# Side-chain swaps in a nanobody against RelE

The target is the mRNA-degrading endonuclease RelE of the RelBE toxin-antitoxin system from Pseudonocardiaceae.

Target sequence: MTKLNHDASPSAYGVRMSEQAEKGLKQLRPERLADTAMSFIWNDLPSDPTEYGDYGRKLHGALTGKYSAKRKKFRIVYRITSNPDMIEILEIHPR

Starting nanobody, numbered sequentially along the chain: DVQLVESGGGLVQPGGSLRLSCAASESIVSLYLMAWYRQGPGEQRELVAVIGLLGATNYADSVKGRFTISRDNAKNMVYLLMSNLRPEDTAVYYCNRNPNGPWGQGTQVTVSS

Predicted structure:
Amino acid sequence: MTKLNHDASPSAYGVRMSEQAEKGLKQLRPERLADTAMSFIWNDLPSDPTEYGDYGRKLHGALTGKYSAKRKKFRIVYRITSNPDMIEILEIHPR
Amino acid sequence: DVQLVESGGGLVQPGGSLRLSCAASESIVSLYLMAWYRQGPGEQRELVAVIGLLGATNYADSVKGRFTISRDNAKNMVYLLMSNLRPEDTAVYYCNRNPNGPWGQGTQVTVSS
């Protein structure tokens, strides 16, 4: 049963976090908000990080090439790269 | 193509401890968020713990206070120290840098009297 998904075609992105983003994550309060943000970044965003997914919005102007995802208590700024496919979390801020 | 190999599983009594290891075939641990997942019998695979580059961590509520994720970038290793194990922790444990796979063989942890 589980073998059906063992070698399933992965389409999702690897995730990394800049030093700035990790500092922002550690500064979120209450501390459980950091847990919520990590869970979102790891579990939800990678399924479709683009503007066509549930969460991302393309940014413009000076931030062209970047994306934002807003959640109830925090927002993140990130970019999407290829070769390898990655989401790089650039900034994390409270809302 | 990076391979991640999980080890350190086994049979342990309730209340016991184990340390799982994840060895990467290339120097990738210092570059990515790394995570442990588990999949129990008949269950969906679930996130257990995530660790970032500077040590930020996130844990499933069911394991907080009992499990500790860590990493050693020089050795390209990720660890999961599991303490006060319960029968509900019985699962195959997997490490990954990509939340949607691909998945390795994992390492079996069985907590049973």
């Amino acid at each position: 049963m589980t073998k059906l998904n063992h070698d399933a075609s992965p389409s999702a992105y690897g995730v990394r976090m800049s030093e700035q983003a990790e500092k922002g994550l550690k500064q979120l309060r209450p501390e459980r908000l950091a847990d919520t943000a990590m869970s979102f970044i790891w579990n939800d965003l990678p399924s479709d990080p683009t503007e066509y997914g549930d969460y991302g919005r393309k940014l413009h102007g000076a931030l062209t090439g970047k994306y934002s995802a807003k959640r109830k208590k925090f927002r993140i700024v990130y970019r999407i790269t290829s070769n390898p496919d990655m989401i790089e979390i650039l900034e994390i801020h409270p809302r | 193509d990076v391979q991640l190999v999980e080890s350190g599983g086994g049979l342990v009594q309730p209340g016991g401890s184990l340390r799982l290891s994840c060895a990467a075939s290339e120097s990738i641990v210092s570059l990515y968020l790394m995570a442990w997942y588990r999949q129990g019998p008949g269950e969906q695979r679930e996130l257990v713990a995530v660790i970032g580059l500077l040590g930020a961590t996130n844990y499933a509520d069911s394991v907080k206070g009992r499990f500790t994720i860590s990493r050693d970038n020089a050795k390209n290793m990720v660890y999961l120290l599991m303490s006060n194990l319960r029968p509900e922790d019985t699962a195959v444990y997997y490490c990954n840098r990509n939340p949607n796979g691909p998945w390795g063989q994992g390492t079996q942890v069985t907590v049973s009297s």

All structures and binding effects described here are computed estimates, which only experiments could confirm.

## Trial 1: L33I+L54I+N58L

With L33I+L54I+N58L applied, predicted binding is reduced, and the starting design remains the running best. In that design, L33 in CDR1 lies against target V15, R16, M17, M38 and W42. In CDR2, L54 touches target E19 and E22, while N58 hydrogen-bonds to the backbone of target D35. The variant cannot be placed reliably. Isoleucine branches closer to the backbone and may fit less well, and leucine at 58 cannot keep the side-chain bond.

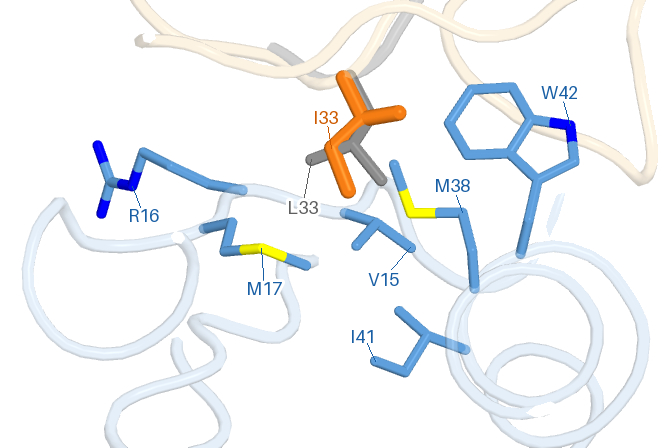
L33I near target V15, M17, M38 and W42, with the old side chain gray, the new one orange and target residues blue. These views use one predicted model apiece and draw its polar contacts as dashes; the description keeps to bonds found in a majority of the models.

## Trial 2: L31E+A35Y+G55R+N100Y

The computed effect of L31E+A35Y+G55R+N100Y on binding is unfavorable. Binder L31 only grazes target R16, but A35 meets target W42, the G55 backbone bonds to target E22, and N100 in CDR3 rests against target A12. No dependable complex emerges. Larger side chains at 35 and 55 may crowd these close approaches.

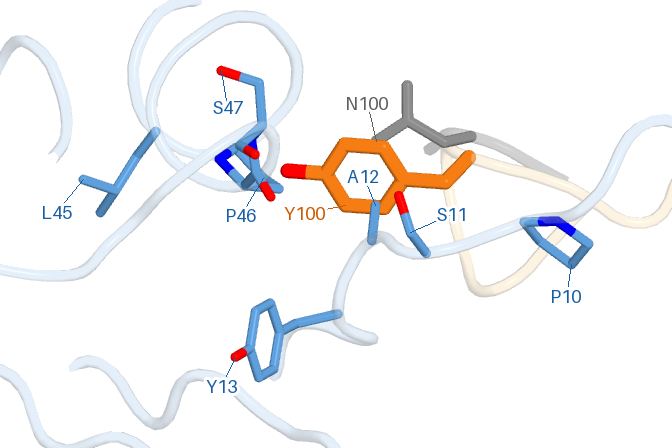
N100Y, overlaid on the earlier pose, near target A12, Y13 and P46.

## Trial 3: L31I+G52A+N58D+N98T

In the model, L31I+G52A+N58D+N98T seems to hurt binding badly, and the binder's position becomes uncertain. L31 and G52 contribute little contact beforehand, whereas N58 and N98 bond to the backbones of target D35 and A12, respectively. Aspartate at 58 lacks the amide hydrogen-bond donor and would bring a negative charge near target D35, a plausible penalty.

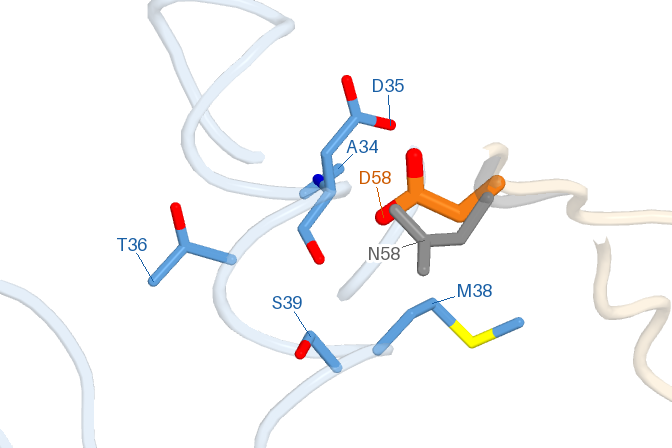
N58D, overlaid on the earlier pose, near target D35, M38 and S39.

## Trial 4: L33R+G52E+A56Y+P102L

The L33R+G52E+A56Y+P102L variant is predicted to be a much weaker binder than the running best, with no credible placement. Arginine at 33 would put a charge among target V15, M17 and W42, and glutamate at 52 could repel target E22. Tyrosine may also crowd E22 where the small binder A56 touches it. Binder P102 has no lasting contact to lose.

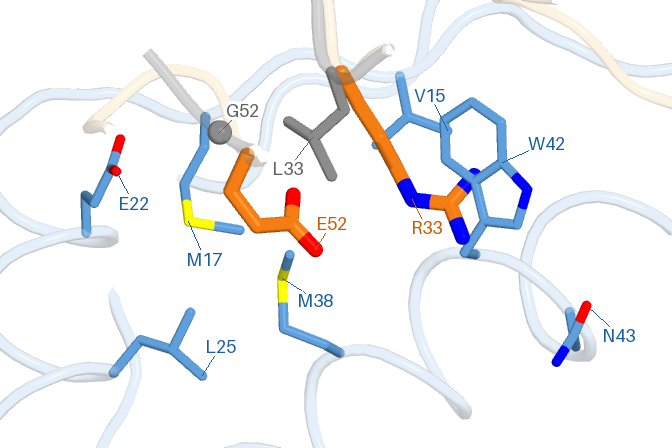
L33R+G52E, overlaid on the earlier pose, near target M17, E22, M38 and W42.

## Trial 5: N58F+R97L+P99R+N100R

With N58F+R97L+P99R+N100R applied, predicted binding is greatly enhanced, and this variant becomes the running best. In CDR2, F58 trades the asparagine's hydrogen bond for a broad contact with target D35, M38 and S39. In CDR3, R99 keeps the proline's contacts with target V15, W42 and P46 and adds hydrogen bonds to the backbones of target Y13 and W42. R100 bonds to the backbone of target A12, which the asparagine merely touched, and lies against target G14. L97 gives up the old arginine's marginal contacts.

The pose shifts as well. Binder N98 takes over from L33 the backbone pairing with target V15, binder L54 reaches target K23, and binder Y32 leaves target M86. Arginine probably suits this region because its long stem covers nonpolar surface while its tip donates bonds to carbonyls, although no swap can be credited alone.

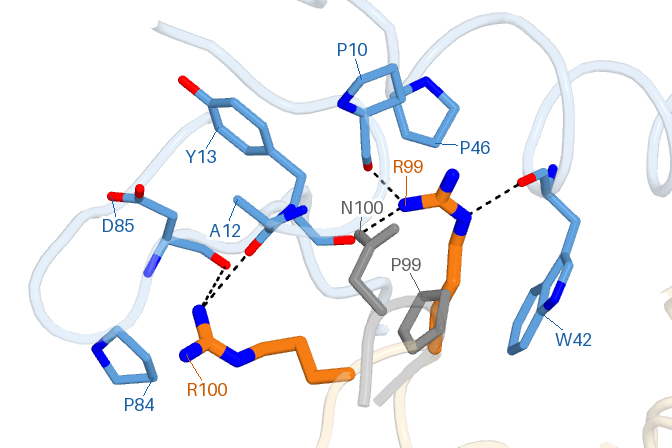
P99R+N100R, with the old binder overlaid on the new pose, near target A12, Y13, W42 and P46.

## Trial 6: L54K+N98F+R99M+R100Y

For L54K+N98F+R99M+R100Y, the predicted effect is strongly unfavorable, and the complex is unresolved. Methionine and tyrosine cannot reproduce the arginines' bonding to the target backbone. Phenylalanine adds bulk where binder N98 pairs with target V15, and lysine at 54 would approach target K23 as well as the acidic E19 and E22.

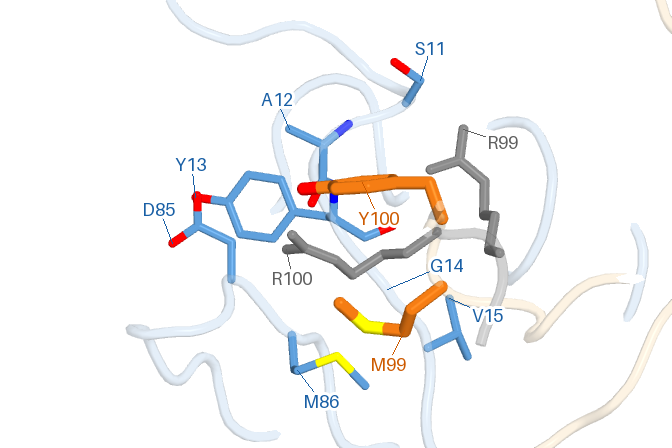
R99M+R100Y, overlaid on the earlier pose, near target A12, Y13, G14 and V15.

## Trial 7: L33G+G52S+F58V+R99P

L33G+G52S+F58V+R99P appears to hurt modelled binding severely, leaving no trustworthy pose. Glycine removes the side chain facing target V15, M17 and W42, valine offers less surface to target M38, and proline forfeits the R99 hydrogen bonds. Serine at 52, where glycine only brushes target E22, evidently does not make up for these likely losses.

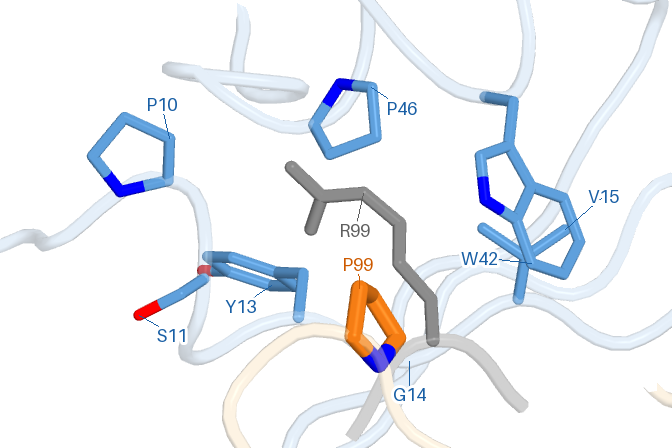
R99P, overlaid on the earlier pose, near target Y13, V15, W42 and P46.

## Trial 8: Y32E+V50D+G55R+N98S

The Y32E+V50D+G55R+N98S variant is expected to bind far more weakly than the running best, and its placement is unclear. V50D is a natural suspect, since it sets a charge against target M38 and W42. G55R and N98S may disturb backbone bonds to target E22 and V15, while binder Y32 has only a faint contact with target R16 at stake.

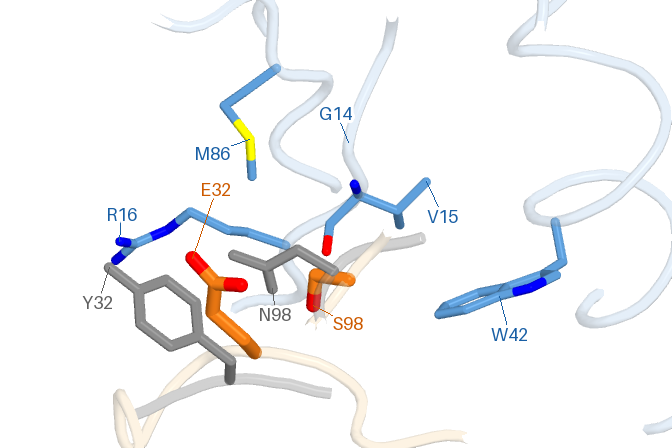
N98S+Y32E, overlaid on the earlier pose, near target V15, R16 and M86.

## Trial 9: L33Q+M34F+G52L

With L33Q+M34F+G52L applied, computed binding improves greatly, and the variant is carried forward as the running best. L33 made only packing contacts in the preceding design. Q33 keeps those with target R16 and W42 and hydrogen-bonds to the backbones of target V15 and M17. In CDR2, L52 reaches target M17, E22 and M38, where glycine offered almost nothing. The pose adjusts, bringing binder L53 against target E19.

The gain plausibly comes from an amide satisfying the edge of a target strand while a leucine fills nearby space. Position 34 makes no sustained target contact before or after, so the contacts leave its role unexplained.

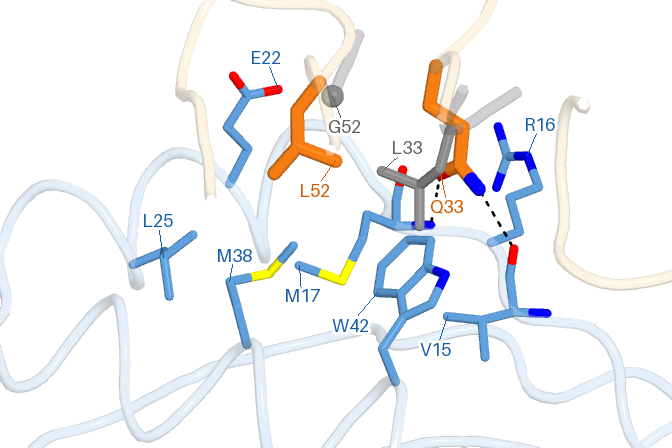
L33Q+G52L near target V15, M17, E22, M38 and W42.

## Trial 10: L54F+F58I+R100Y

The predicted effect of L54F+F58I+R100Y is very unfavorable, with no well-defined complex. A ring at 54 may fit poorly against target E19, E22 and K23, while isoleucine at 58 lacks the flat face that covers target M38 and S39. Tyrosine displaces an arginine that now both bonds to target A12 and touches target Y13, G14 and P84.

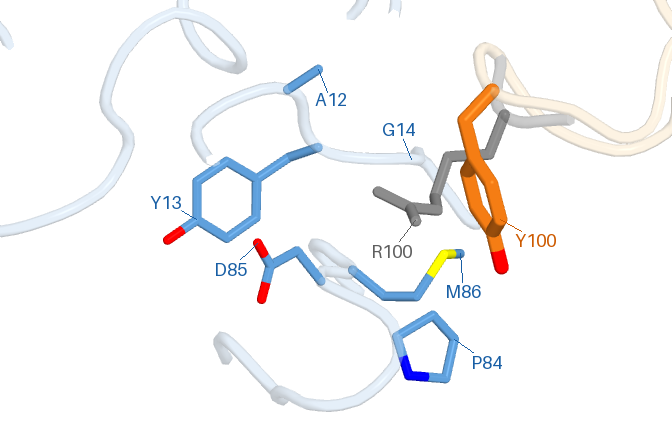
R100Y, overlaid on the earlier pose, near target A12, Y13, G14 and P84.

## Trial 11: L52N+A56Y+R99F+R100F

L52N+A56Y+R99F+R100F seems to cost a great deal of predicted binding, and no reliable arrangement is found. Neither phenylalanine can donate the arginines' side-chain hydrogen bonds. Asparagine at 52 is a polar partner for target M17 and M38, and tyrosine may be too large where binder A56 meets target E22 and K26.

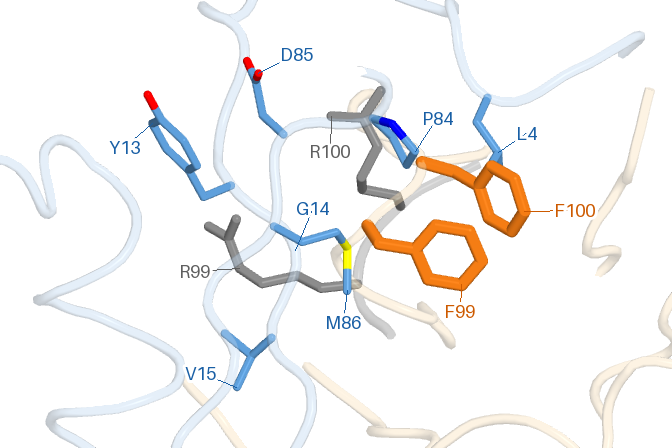
R100F+R99F near target Y13, G14, V15 and P84.

## Trial 12: L52I+L54P+R99D

The L52I+L54P+R99D variant is a far weaker binder than the running best in the prediction, and it adopts a different pose. I52 sits against target V15, R16, M17 and W42, away from E22. P54 loses the leucine's hold on the helix bearing target E22 and only skims target R16 and M17. D99 bonds to target N43 instead of Y13 and W42. The new contacts apparently fail to compensate for the original arrangement.

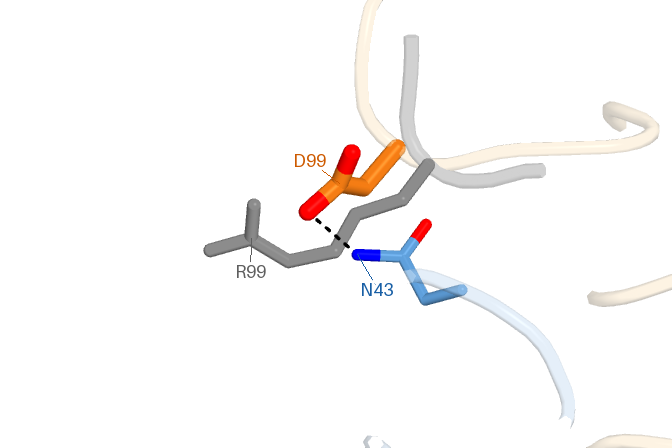
R99D, with the old binder overlaid on the new pose, near target N43.

## Trial 13: V50I+L52S+L53R

With V50I+L52S+L53R applied, expected binding falls sharply and the pose is undetermined. Serine would vacate much of the space L52 fills beside target M17 and M38, and isoleucine at 50 may crowd target W42. Arginine at 53 could in principle pair with target E19, which the leucine touches, but no net benefit appears.

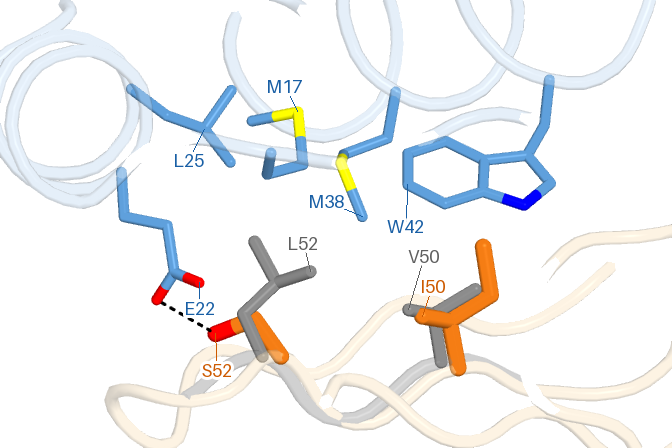
L52S+V50I near target M17, E22, M38 and W42.

## Trial 14: L52F+L53W+N98H

The modelled effect of L52F+L53W+N98H is markedly unfavorable, and the binder cannot be located with confidence. Rings replace the leucines facing target M17, E19 and E22, as well as the asparagine paired with target V15. Their combined bulk may disrupt the backbone bonds from binder positions 53 and 98.

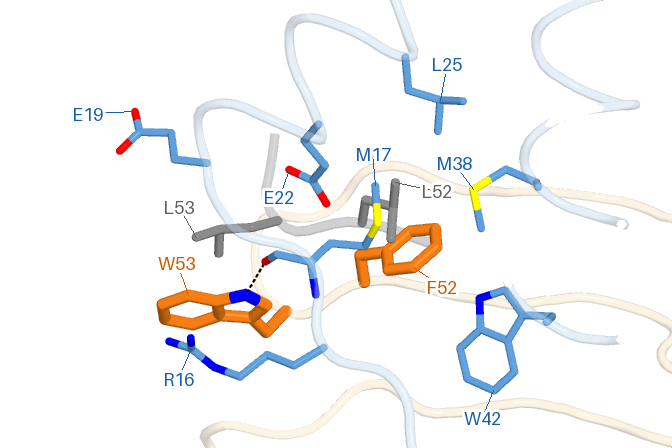
L52F+L53W near target M17, E19, E22 and M38.

## Trial 15: L52Y+F58L+N98R+R100P

L52Y+F58L+N98R+R100P looks highly damaging to predicted binding and yields no settled complex. Proline removes the arginine's bond to target A12 and constrains CDR3, while arginine at 98 must find room beside target V15 and M86. In CDR2, tyrosine brings a hydroxyl toward the target methionines, and leucine at 58 probably covers less than phenylalanine.

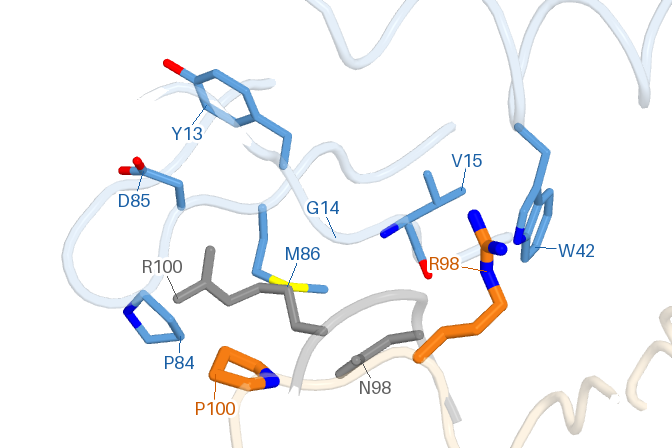
R100P+N98R, overlaid on the earlier pose, near target G14, V15, P84 and M86.

## Trial 16: V50F+G55Y+N98Y

The V50F+G55Y+N98Y variant is computed to bind much less well than the running best, without a convincing pose. Each swap puts a ring at a close approach: position 50 to target M38 and W42, 55 to target E22, and 98 to target V15. Crowding is a reasonable explanation, though its source is not isolated.

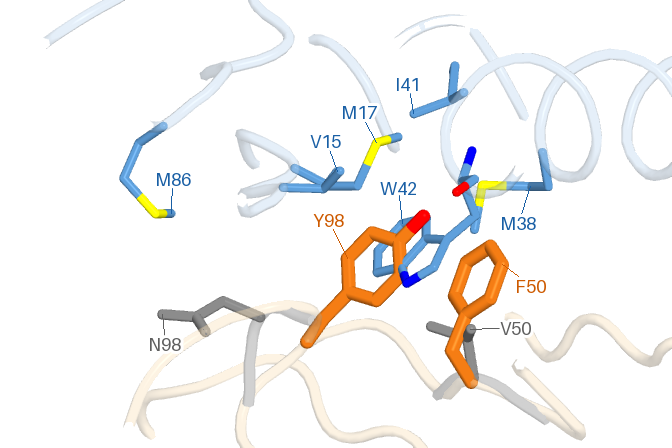
N98Y+V50F, overlaid on the earlier pose, near target V15, M38, W42 and M86.

## Trial 17: L52F+R99G+R100F

With L52F+R99G+R100F applied, predicted binding is greatly reduced. F52 retains the leucine's contacts with target M17, E22 and M38, so a ring can be accommodated here. G99, however, loses all stable contact, and F100 touches target G14 and P84 without bonding to A12. Binder Q33 also loses contact with target W42, and binder V50 with target M38. The missing arginines are the likeliest cause.

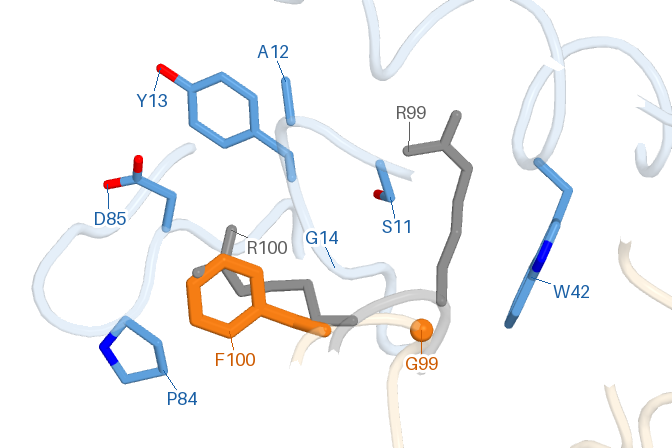
R100F+R99G near target A12, Y13, G14, W42 and P84.

## Trial 18: L52F+F58D+R99K

For L52F+F58D+R99K, the computed effect is strongly unfavorable, and the binding mode is uncertain. Aspartate at 58 replaces a broad nonpolar contact with a charge near target D35. Lysine preserves the charge at 99 but may not bridge the target Y13 and W42 backbones as arginine does. Phenylalanine at 52 kept its contacts in trial 17, making it a less obvious suspect.

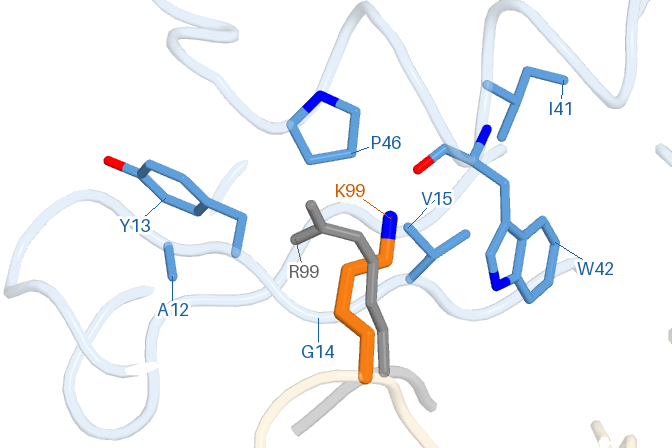
R99K, overlaid on the earlier pose, near target Y13, V15, W42 and P46.

## The resulting design

The overall best is the trial 9 design, which carries L33Q+M34F+G52L+N58F+R97L+P99R+N100R. It is predicted to bind far better than the start, with a confidently modelled interface.

Final sequence: DVQLVESGGGLVQPGGSLRLSCAASESIVSLYQFAWYRQGPGEQRELVAVILLLGATFYADSVKGRFTISRDNAKNMVYLLMSNLRPEDTAVYYCNLNRRGPWGQGTQVTVSS

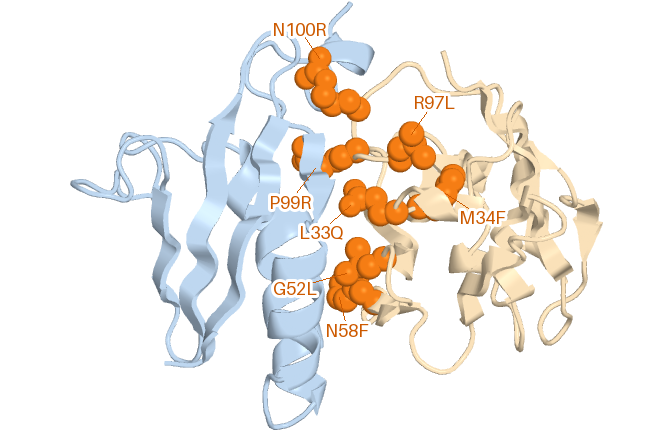
The whole final complex, with the target pale blue, the binder pale orange and side chains that differ from the start as orange spheres.

## What the target wants from a binder

The predictions favor side chains that hydrogen-bond to the target's backbone: glutamine at binder position 33 for target V15 and M17, arginine at 99 for target Y13 and W42, and arginine at 100 for target A12. Binder N98 adds a backbone pairing with target V15.

Around target M17, M38 and W42, they favor well-fitted nonpolar groups, namely valine at 50, leucine at 52 and phenylalanine at 58. Framework L47 also lies against target W42, framework Y37 hydrogen-bonds to it, and framework K64 forms a salt bridge with target D35. The binder's L53, L54, G55 and A56 hold target E22 through their backbone, and every variant altering this stretch fares worse in prediction.

The predictions argue against acidic residues at 50, 52 or 58, added bulk at 50, 55, 56 or 98, and replacing either CDR3 arginine at 99 or 100. Because every trial changes several positions, these preferences are inferences from combinations rather than proven effects of single swaps.